Design review of a nanobody against a Pyramidobacter SUI1 domain-containing protein

The target is a SUI1 domain-containing protein from Pyramidobacter.

Target sequence: MGLSREPARLSAKEPSRADAEPARDHALETAPLRLFLERKGRSGKNVTRLAGLPSGERSSRLVKELKQNLGCGAAIEEEDVFFQGDQRARLSKLLKDLGARNVKIV

Starting nanobody, numbered sequentially along the chain: EVQLVESGGGLVQAGESLRLSCAASGSNSRMQFMGWYRQPPGKQREGVAAILSLSFQTYAESVKGRFAISKANAKNTVYLQMNSLRPEDTAVYYCKVDRSDKEYWGQGTQVTVSS

This is the structural model for those sequences.
Amino acid sequence: MGLSREPARLSAKEPSRADAEPARDHALETAPLRLFLERKGRSGKNVTRLAGLPSGERSSRLVKELKQNLGCGAAIEEEDVFFQGDQRARLSKLLKDLGARNVKIV
Amino acid sequence: EVQLVESGGGLVQAGESLRLSCAASGSNSRMQFMGWYRQPPGKQREGVAAILSLSFQTYAESVKGRFAISKANAKNTVYLQMNSLRPEDTAVYYCKVDRSDKEYWGQGTQVTVSS
Repeated sequence: MGLSREPARLSAKEPSRADAEPARDHALETAPLRLFLERKGRSGKNVTRLAGLPSGERSSRLVKELKQNLGCGAAIEEEDVFFQGDQRARLSKLLKDLGARNVKIV
Repeated sequence: EVQLVESGGGLVQAGESLRLSCAASGSNSRMQFMGWYRQPPGKQREGVAAILSLSFQTYAESVKGRFAISKANAKNTVYLQMNSLRPEDTAVYYCKVDRSDKEYWGQGTQVTVSS
């Protein structure tokens, strides 16, 4: 079944930021996105790993725009994206605002 | 602080077009996220379109191919071009702008589409 569903997502009578449905992106909406904090090297530098992005050019464009938006280095390895620093909170907010509904900070 | 002014709503016939504008004042820095939401009569507010950059936008499935979100950074303005309007597009339309970890909402503009 396609993911072009149009569900009613707000349960409160008065909408709030937490209850507002973001603009939908079908592939991004269903993706099981996971954000991991990892430490690299002897100095323990933080790296944020984003797993679960759909494959394809649209995800590559998203990664490029996320990198620019966050102002940090990022690299794609095998379908995971690695961002410099602890970007978990910022990434979670941006992804949800773009329509992701299955984002978890692990 | 950001203030948002929405305009461009109104009453139109099915099949016609409208262009909504949302001008942000009090900000000359990069806006991180801009989006349009709508609240149909008797229903909850839902996302319509969002723009992270000129290279990345998202759309609700019900509006893909008919609506286009864009922005003019020099004017701090986001637009929603709404083509082939249907009665079910009738709603109050709101813009949202994120800046510096804060989000700002417009007051809303009514769009009414009659058959």

All structures and binding outcomes here are computed predictions, not experimental measurements.

Round 1 assesses Q32L/F56V, and the binder is predicted to underperform the starting design, which is kept. Binder Gln32, in CDR1, originally rests against target Asn69 and makes a backbone hydrogen bond with it. Binder Phe56, in CDR2, lies against target Arg58, Arg61, Leu62 and Leu98. The variant cannot be placed reliably on the target. Valine may be too small to cover that patch, but either mutation could be responsible.

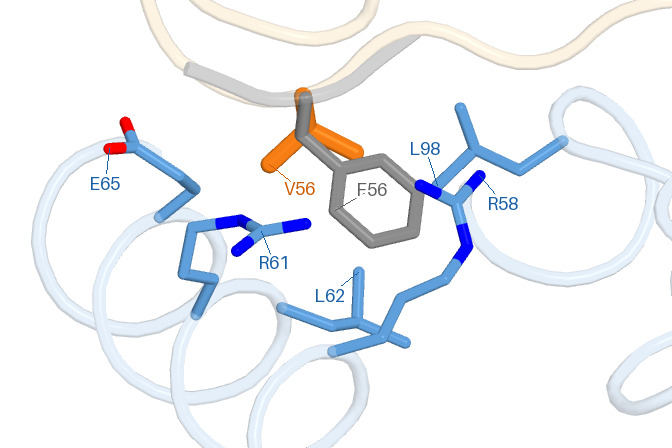
F56V laid onto the earlier pose, with the old side chain gray, the new one orange, and target residues including Arg58, Arg61, Leu62 and Leu98 blue. Each close-up shows one of several predicted models, with close polar atoms joined by dashes; some don't hold up in repeat predictions, and the text doesn't count them.

Once A50V/F56L is in the sequence in round 2, affinity is expected to be lower. Binder Ala50, in CDR2, only grazes target Asp97 beforehand, and no dependable arrangement emerges afterward. Leucine keeps binder position 56 hydrophobic but gives up the flat ring. The cost could come from that change of shape or from the added bulk at position 50.

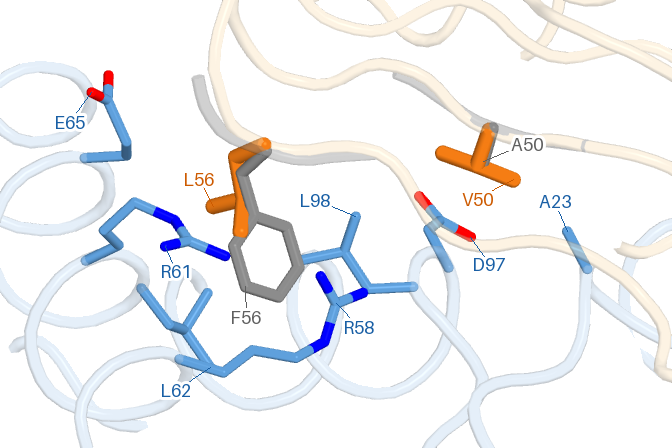
A50V/F56L laid onto the earlier pose, near target Arg58, Arg61, Leu62, Asp97 and Leu98.

The call for L52Y/F56D in round 3 is that predicted binding is down. Binder Leu52, in CDR2, sits against target Glu65, Asn69 and Leu98, and the variant's contacts are too uncertain to read. Tyrosine may crowd that space, while aspartate brings a charge toward the target's leucines. The two effects cannot be separated.

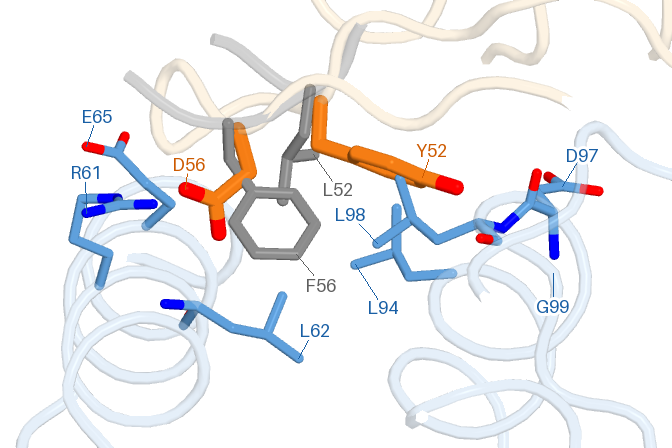
L52Y/F56D laid onto the earlier pose, near target Arg61, Leu62, Glu65 and Leu98.

In round 4, the model estimates that F56R/T58V diminishes binding. Binder Thr58, in CDR2, shares target Leu98 with the neighboring phenylalanine, and the variant has no trustworthy placement. An arginine beside target Arg58 and Arg61 would plausibly be repelled, though losing the threonine hydroxyl could also matter.

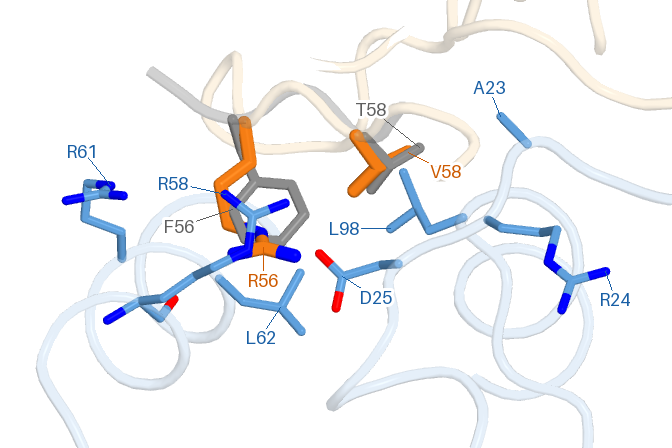
F56R/T58V laid onto the earlier pose, near target Asp25, Arg58, Arg61, Leu62 and Leu98.

Round 5 assesses S55N, and the binder is predicted to fall short of the starting design, still the best design so far. Binder Ser55, in CDR2, makes a backbone hydrogen bond with target Arg61, whereas the asparagine variant cannot be positioned with confidence. A backbone bond need not depend on the side chain, so this contact does not explain the loss. The loop may simply suit a smaller residue.

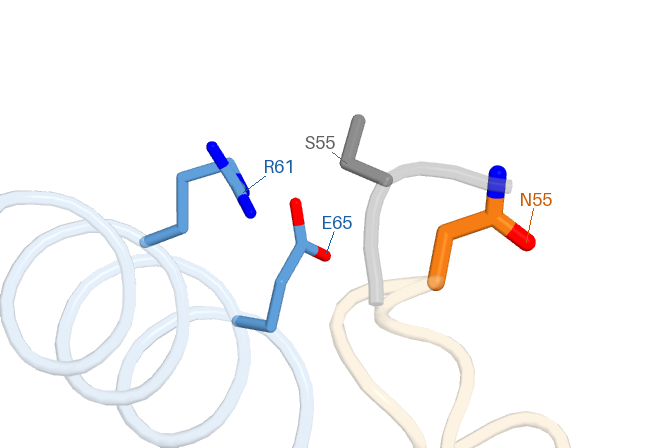
S55N laid onto the earlier pose, beside target Arg61 and Glu65.

With F33L/L54N in the sequence in round 6, affinity is expected to be higher. In CDR1, binder Phe33 contacts only target Asp97, while Leu33 also reaches target Leu94 and Leu98, a more natural setting for a hydrophobic side chain. In CDR2, binder Leu54 has no steady partner, while Asn54 makes a backbone hydrogen bond with target Glu65. As the pose shifts, binder Ser55 gains a hydrogen bond to that glutamate, and binder Glu103 settles against target Lys93. Neither mutation can be credited alone, and both are carried forward.

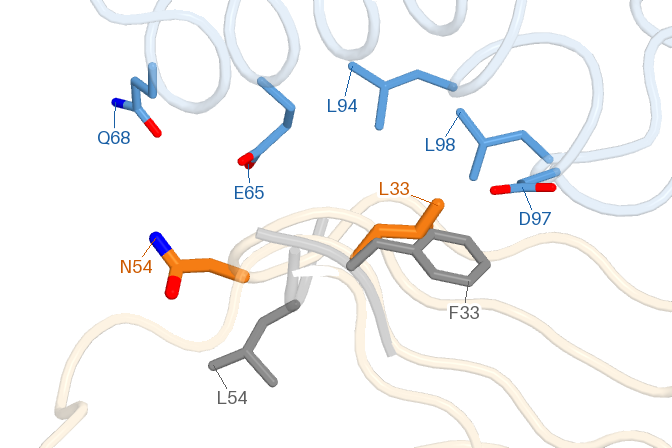
F33L/L54N with the old binder laid onto the new pose, near target Glu65, Leu94, Asp97 and Leu98.

For Q32D in round 7, the call is that predicted binding is flat. Binder Asp32 leans on target Asn69 as the glutamine does, despite a shift in pose. This contact seems to tolerate a shorter, charged side chain without benefiting from it, and the binder keeps Gln32.

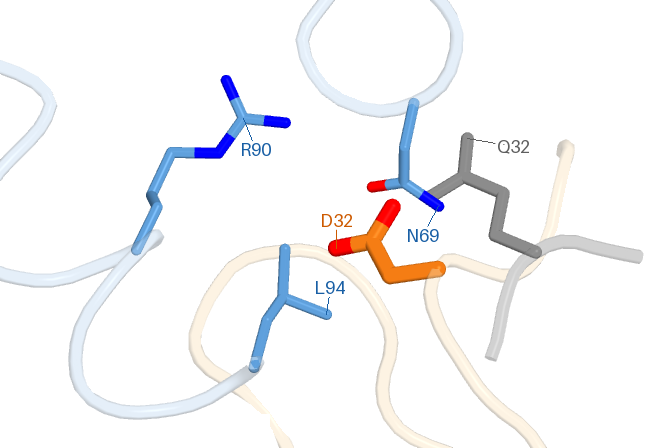
Q32D with target Asn69, Arg90 and Leu94.

The model estimates that L52H, in round 8, sharply diminishes binding. In the best design so far, binder Leu52 nestles among target Glu65, Leu66, Asn69 and Leu98. With histidine, no reliable complex is found. Since this is a single mutation, it points directly to position 52, where a rigid, polar ring probably fits poorly against the target's two leucines.

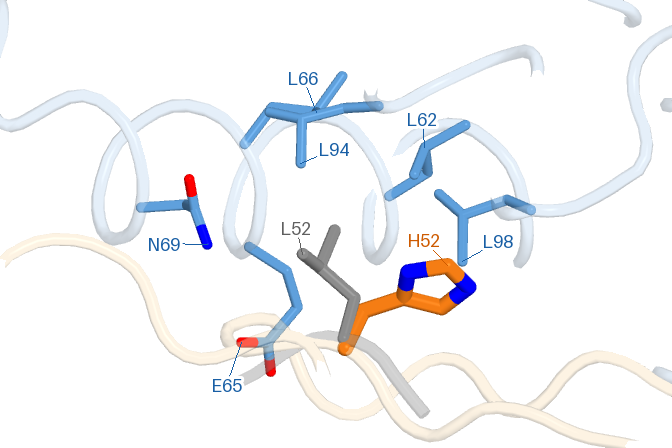
L52H laid onto the earlier pose, among target Leu62, Glu65, Leu66, Asn69, Leu94 and Leu98.

Round 9 assesses S53T, and the binder is predicted to perform like the best design so far. Binder Ser53, in CDR2, hydrogen bonds to target Glu65, while Thr53 bonds to target Asn69 instead. The shifted pose loses the hydrogen bond from binder Arg30 to the backbone of target Gln68, and the contact between binder Phe56 and target Leu98. These changes appear to balance, and the serine stays.

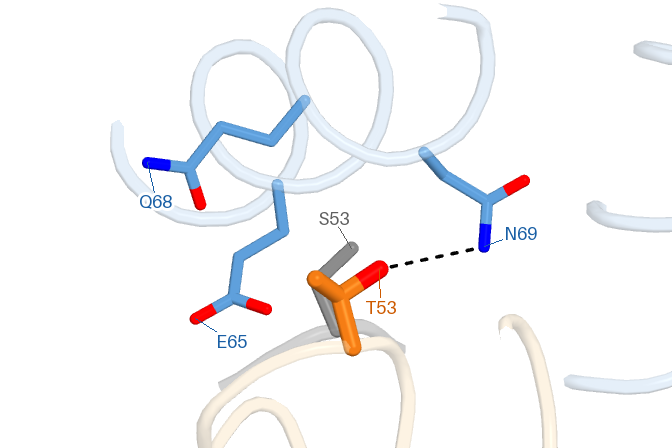
S53T with target Glu65, Gln68 and Asn69.

Once Q32L is introduced by itself in round 10, affinity is expected to be lower. Binder Leu32 keeps the contact with target Asn69 and adds a backbone hydrogen bond to it. The pose moves, bringing binder Lys64 against target Asp25 and breaking the bond from binder Arg30 to target Gln68. That bond is also lost in round 9 without penalty, so the contacts offer no clear explanation. Since aspartate is tolerated, position 32 may prefer a polar residue.

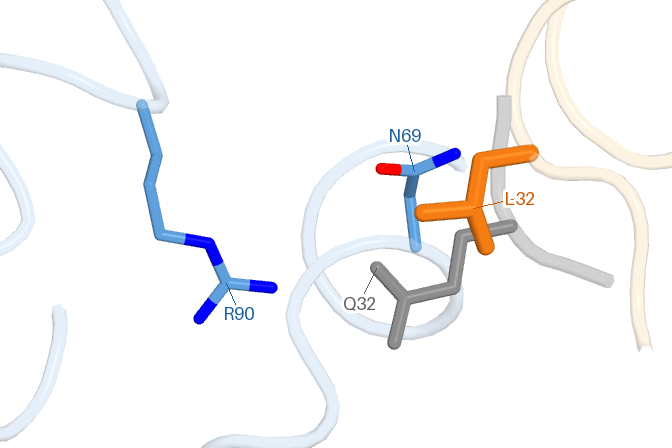
Q32L with target Asn69 and Arg90.

The call for F56M/D98Y in round 11 is that predicted binding is far down. Beforehand, binder Phe56 touches target Leu28, Arg58, Leu62 and Leu98, and binder Asp98, in CDR3, forms a salt bridge with target Lys93. The variant's placement is unresolved. Flexible methionine may be a poor substitute for the ring, or tyrosine may be too bulky for its site. Neither is kept.

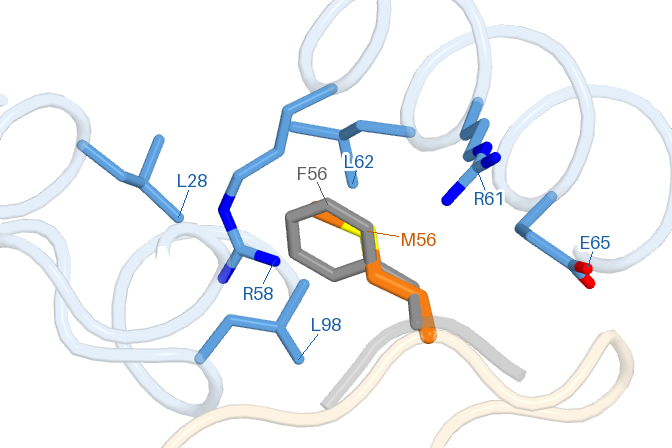
F56M laid onto the earlier pose, near target Leu28, Arg58, Leu62 and Leu98.

In round 12, the model estimates that D98L boosts binding. Binder Asp98 pairs with target Lys93 but also sits close to the like charge of target Asp97. The new leucine lies against target Lys93 and Leu94, so relief of repulsion and added nonpolar contact plausibly outweigh the lost salt bridge. The pose also shifts: binder Tyr37 hydrogen bonds to target Asp97, and binder Asp101 forms a salt bridge with target Arg90. Binder Arg30 and Phe56 lose their contacts with target Gln68 and Leu98, respectively. D98L is carried forward.

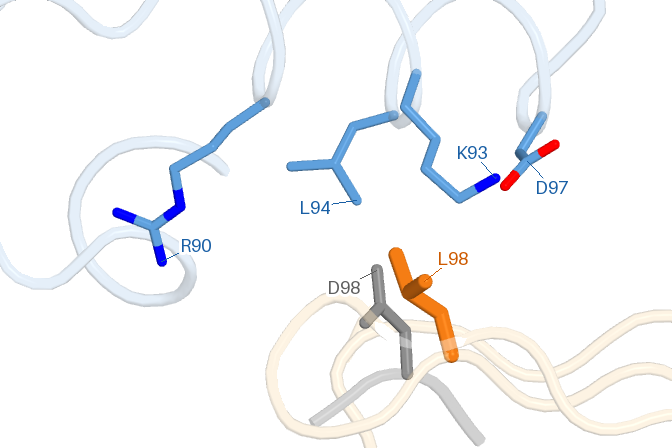
D98L with target Arg90, Lys93, Leu94 and Asp97.

Round 13 assesses S53G, and the binder is predicted to outperform the best design so far. Binder Ser53 at this stage hydrogen bonds to target Asn69, whereas Gly53 only brushes target Glu65. In the adjusted pose, binder Met31 and Ser55 gain backbone hydrogen bonds with target Asn69 and Glu65, respectively, and binder Phe56 reaches target Leu28. Binder Gln32 loses its contacts with target Asn69. Glycine's small size or backbone freedom may let its neighbors seat better, and the mutation is kept.

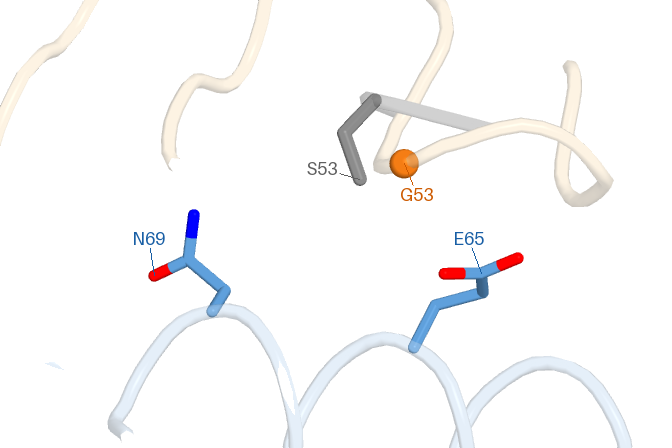
S53G with target Glu65 and Asn69.

With L98V in the sequence in round 14, affinity is expected to be lower. Binder Leu98 rests against target Lys93 and Leu94, but valine only skims target Asp97. The shifted pose also loses the backbone bond between binder Met31 and target Asn69. The shorter side chain, which branches close to the backbone, probably cannot reach the surface that leucine covers.

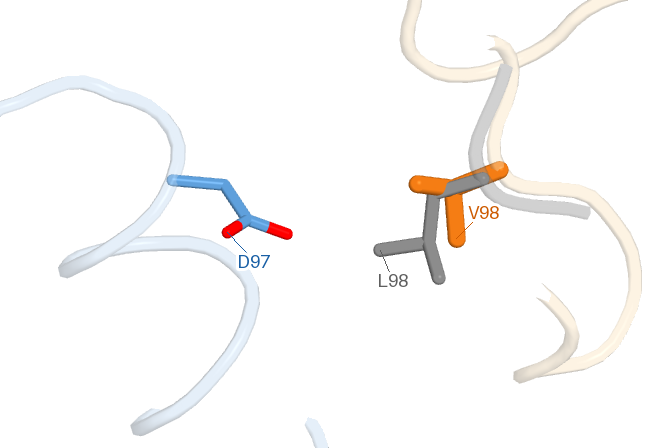
L98V with the old binder laid onto the new pose, beside target Asp97.

For L52I in round 15, the call is that predicted binding is flat. Binder Ile52 retains target Glu65, Asn69 and Leu98 as neighbors but loses Leu66. As the pose moves, binder Gln32 takes over from Met31 in bonding to target Asn69. Compared with histidine, an aliphatic side chain of leucine's size appears acceptable here. It offers no gain, so the binder keeps Leu52.

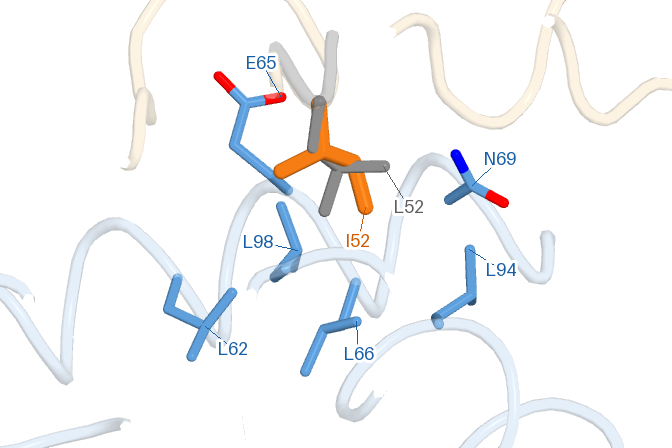
L52I with the old binder laid onto the new pose, among target Glu65, Leu66, Asn69 and Leu98.

The model estimates that L52I/F56E, in round 16, greatly diminishes binding. Binder Phe56 spans target Leu28, Arg58, Arg61, Leu62 and Leu98, and the variant cannot be seated with any certainty. Because L52I alone is about neutral, F56E is the likely cause. The two arginines might seem to invite an acid, but the result suggests that this patch favors nonpolar cover for its leucines and the arginines' hydrocarbon stems.

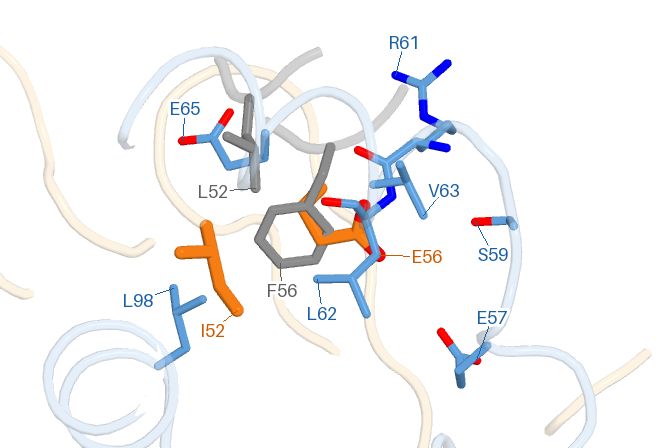
L52I/F56E with target Arg61, Leu62, Glu65 and Leu98.

Round 17 assesses L98I, and the binder is predicted to underperform the best design so far. Leucine's close contact with target Lys93 and Leu94 gives way to glancing contact with those residues and Asp97. In the shifted pose, binder Gln32 replaces Met31 at target Asn69, and binder Asp101 meets target Arg90. Isoleucine matches leucine in size but branches early like valine, which suggests that shape matters here. The leucine stays.

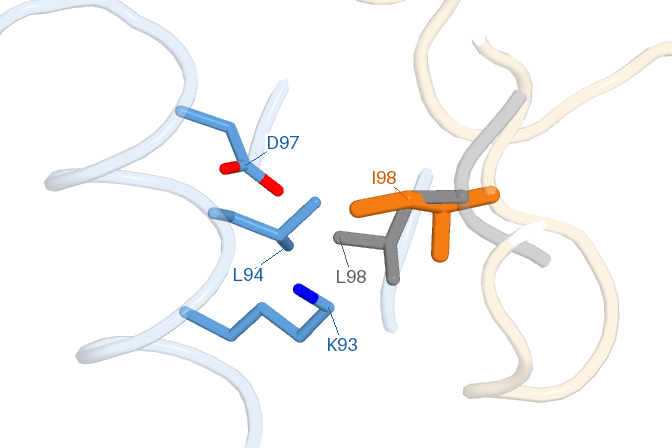
L98I with the old binder laid onto the new pose, beside target Lys93, Leu94 and Asp97.

Once A50W/Q57D is in the sequence in round 18, affinity is expected to be much lower. Binder Ala50 lightly touches target Asp97 and Leu98, and tryptophan grazes only Asp97. Binder Asp57, in CDR2, keeps the glutamine's backbone hydrogen bond with target Arg58, while the shifted pose brings binder Gln32 against target Asn69. These contacts do not account for so large a loss. Either the bulk or the new charge could be responsible, and both mutations are dropped.

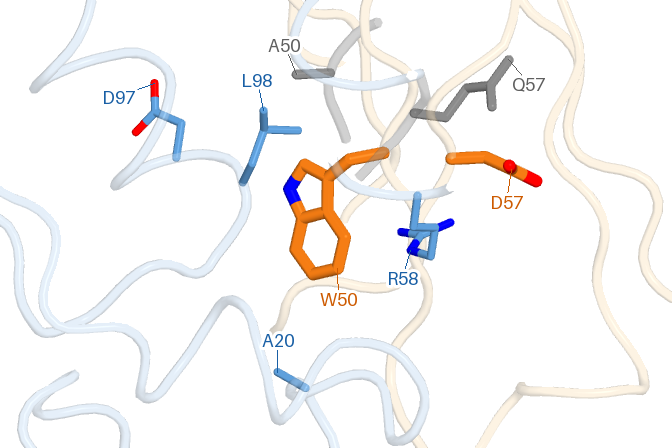
A50W/Q57D with target Ala20, Arg58, Asp97 and Leu98.

The best design overall comes from round 13 and carries F33L/S53G/L54N/D98L. It is predicted to bind far better than the starting nanobody, and its interface is modelled with confidence.

Final sequence: EVQLVESGGGLVQAGESLRLSCAASGSNSRMQLMGWYRQPPGKQREGVAAILGNSFQTYAESVKGRFAISKANAKNTVYLQMNSLRPEDTAVYYCKVLRSDKEYWGQGTQVTVSS

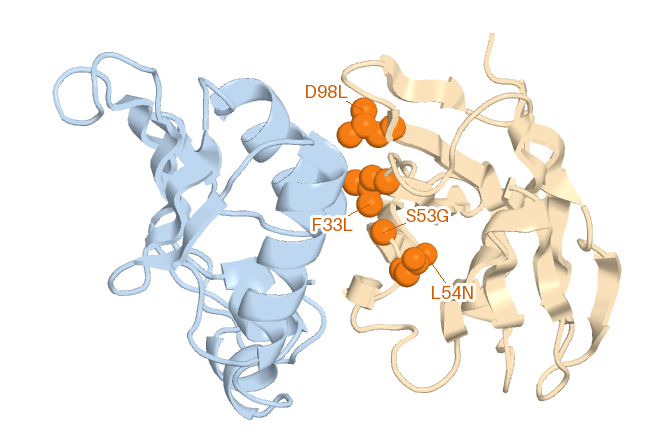
The whole final complex, with the target pale blue, the binder pale orange and the side chains that differ from the start as orange spheres.

The predictions favor a binder that covers the leucines on the target's helices with well-fitted hydrophobic side chains. Binder position 56 does best as phenylalanine, facing target Leu28, Leu62 and Leu98 beside Arg58 and Arg61. Every replacement fares worse, although each comes with a second mutation. Binder position 52 suits leucine or isoleucine, while position 98 favors leucine against target Lys93 and Leu94. Binder Leu33 extends this nonpolar surface, with its benefit seen only alongside Asn54.

Around that core, the predictions favor glycine at binder position 53, serine at 55 and a polar residue at 32. Binder Met31, Asn54, Ser55 and Gln57 supply backbone hydrogen bonds along the target helix from Arg58 to Asn69, and binder Thr58 bonds to the backbone of target Leu98. Binder Lys64, Lys96 and Glu103 form salt bridges with target Asp25, Asp97 and Lys93, respectively, and binder Glu61 hydrogen bonds to target His26, though none of these charged residues is tested by mutation.

The same predictions argue against histidine at binder position 52, asparagine at 55, leucine at 32, charge at 56, and aspartate, valine or isoleucine at 98. Added bulk at position 50 is also suspect, although that evidence comes only from paired mutations.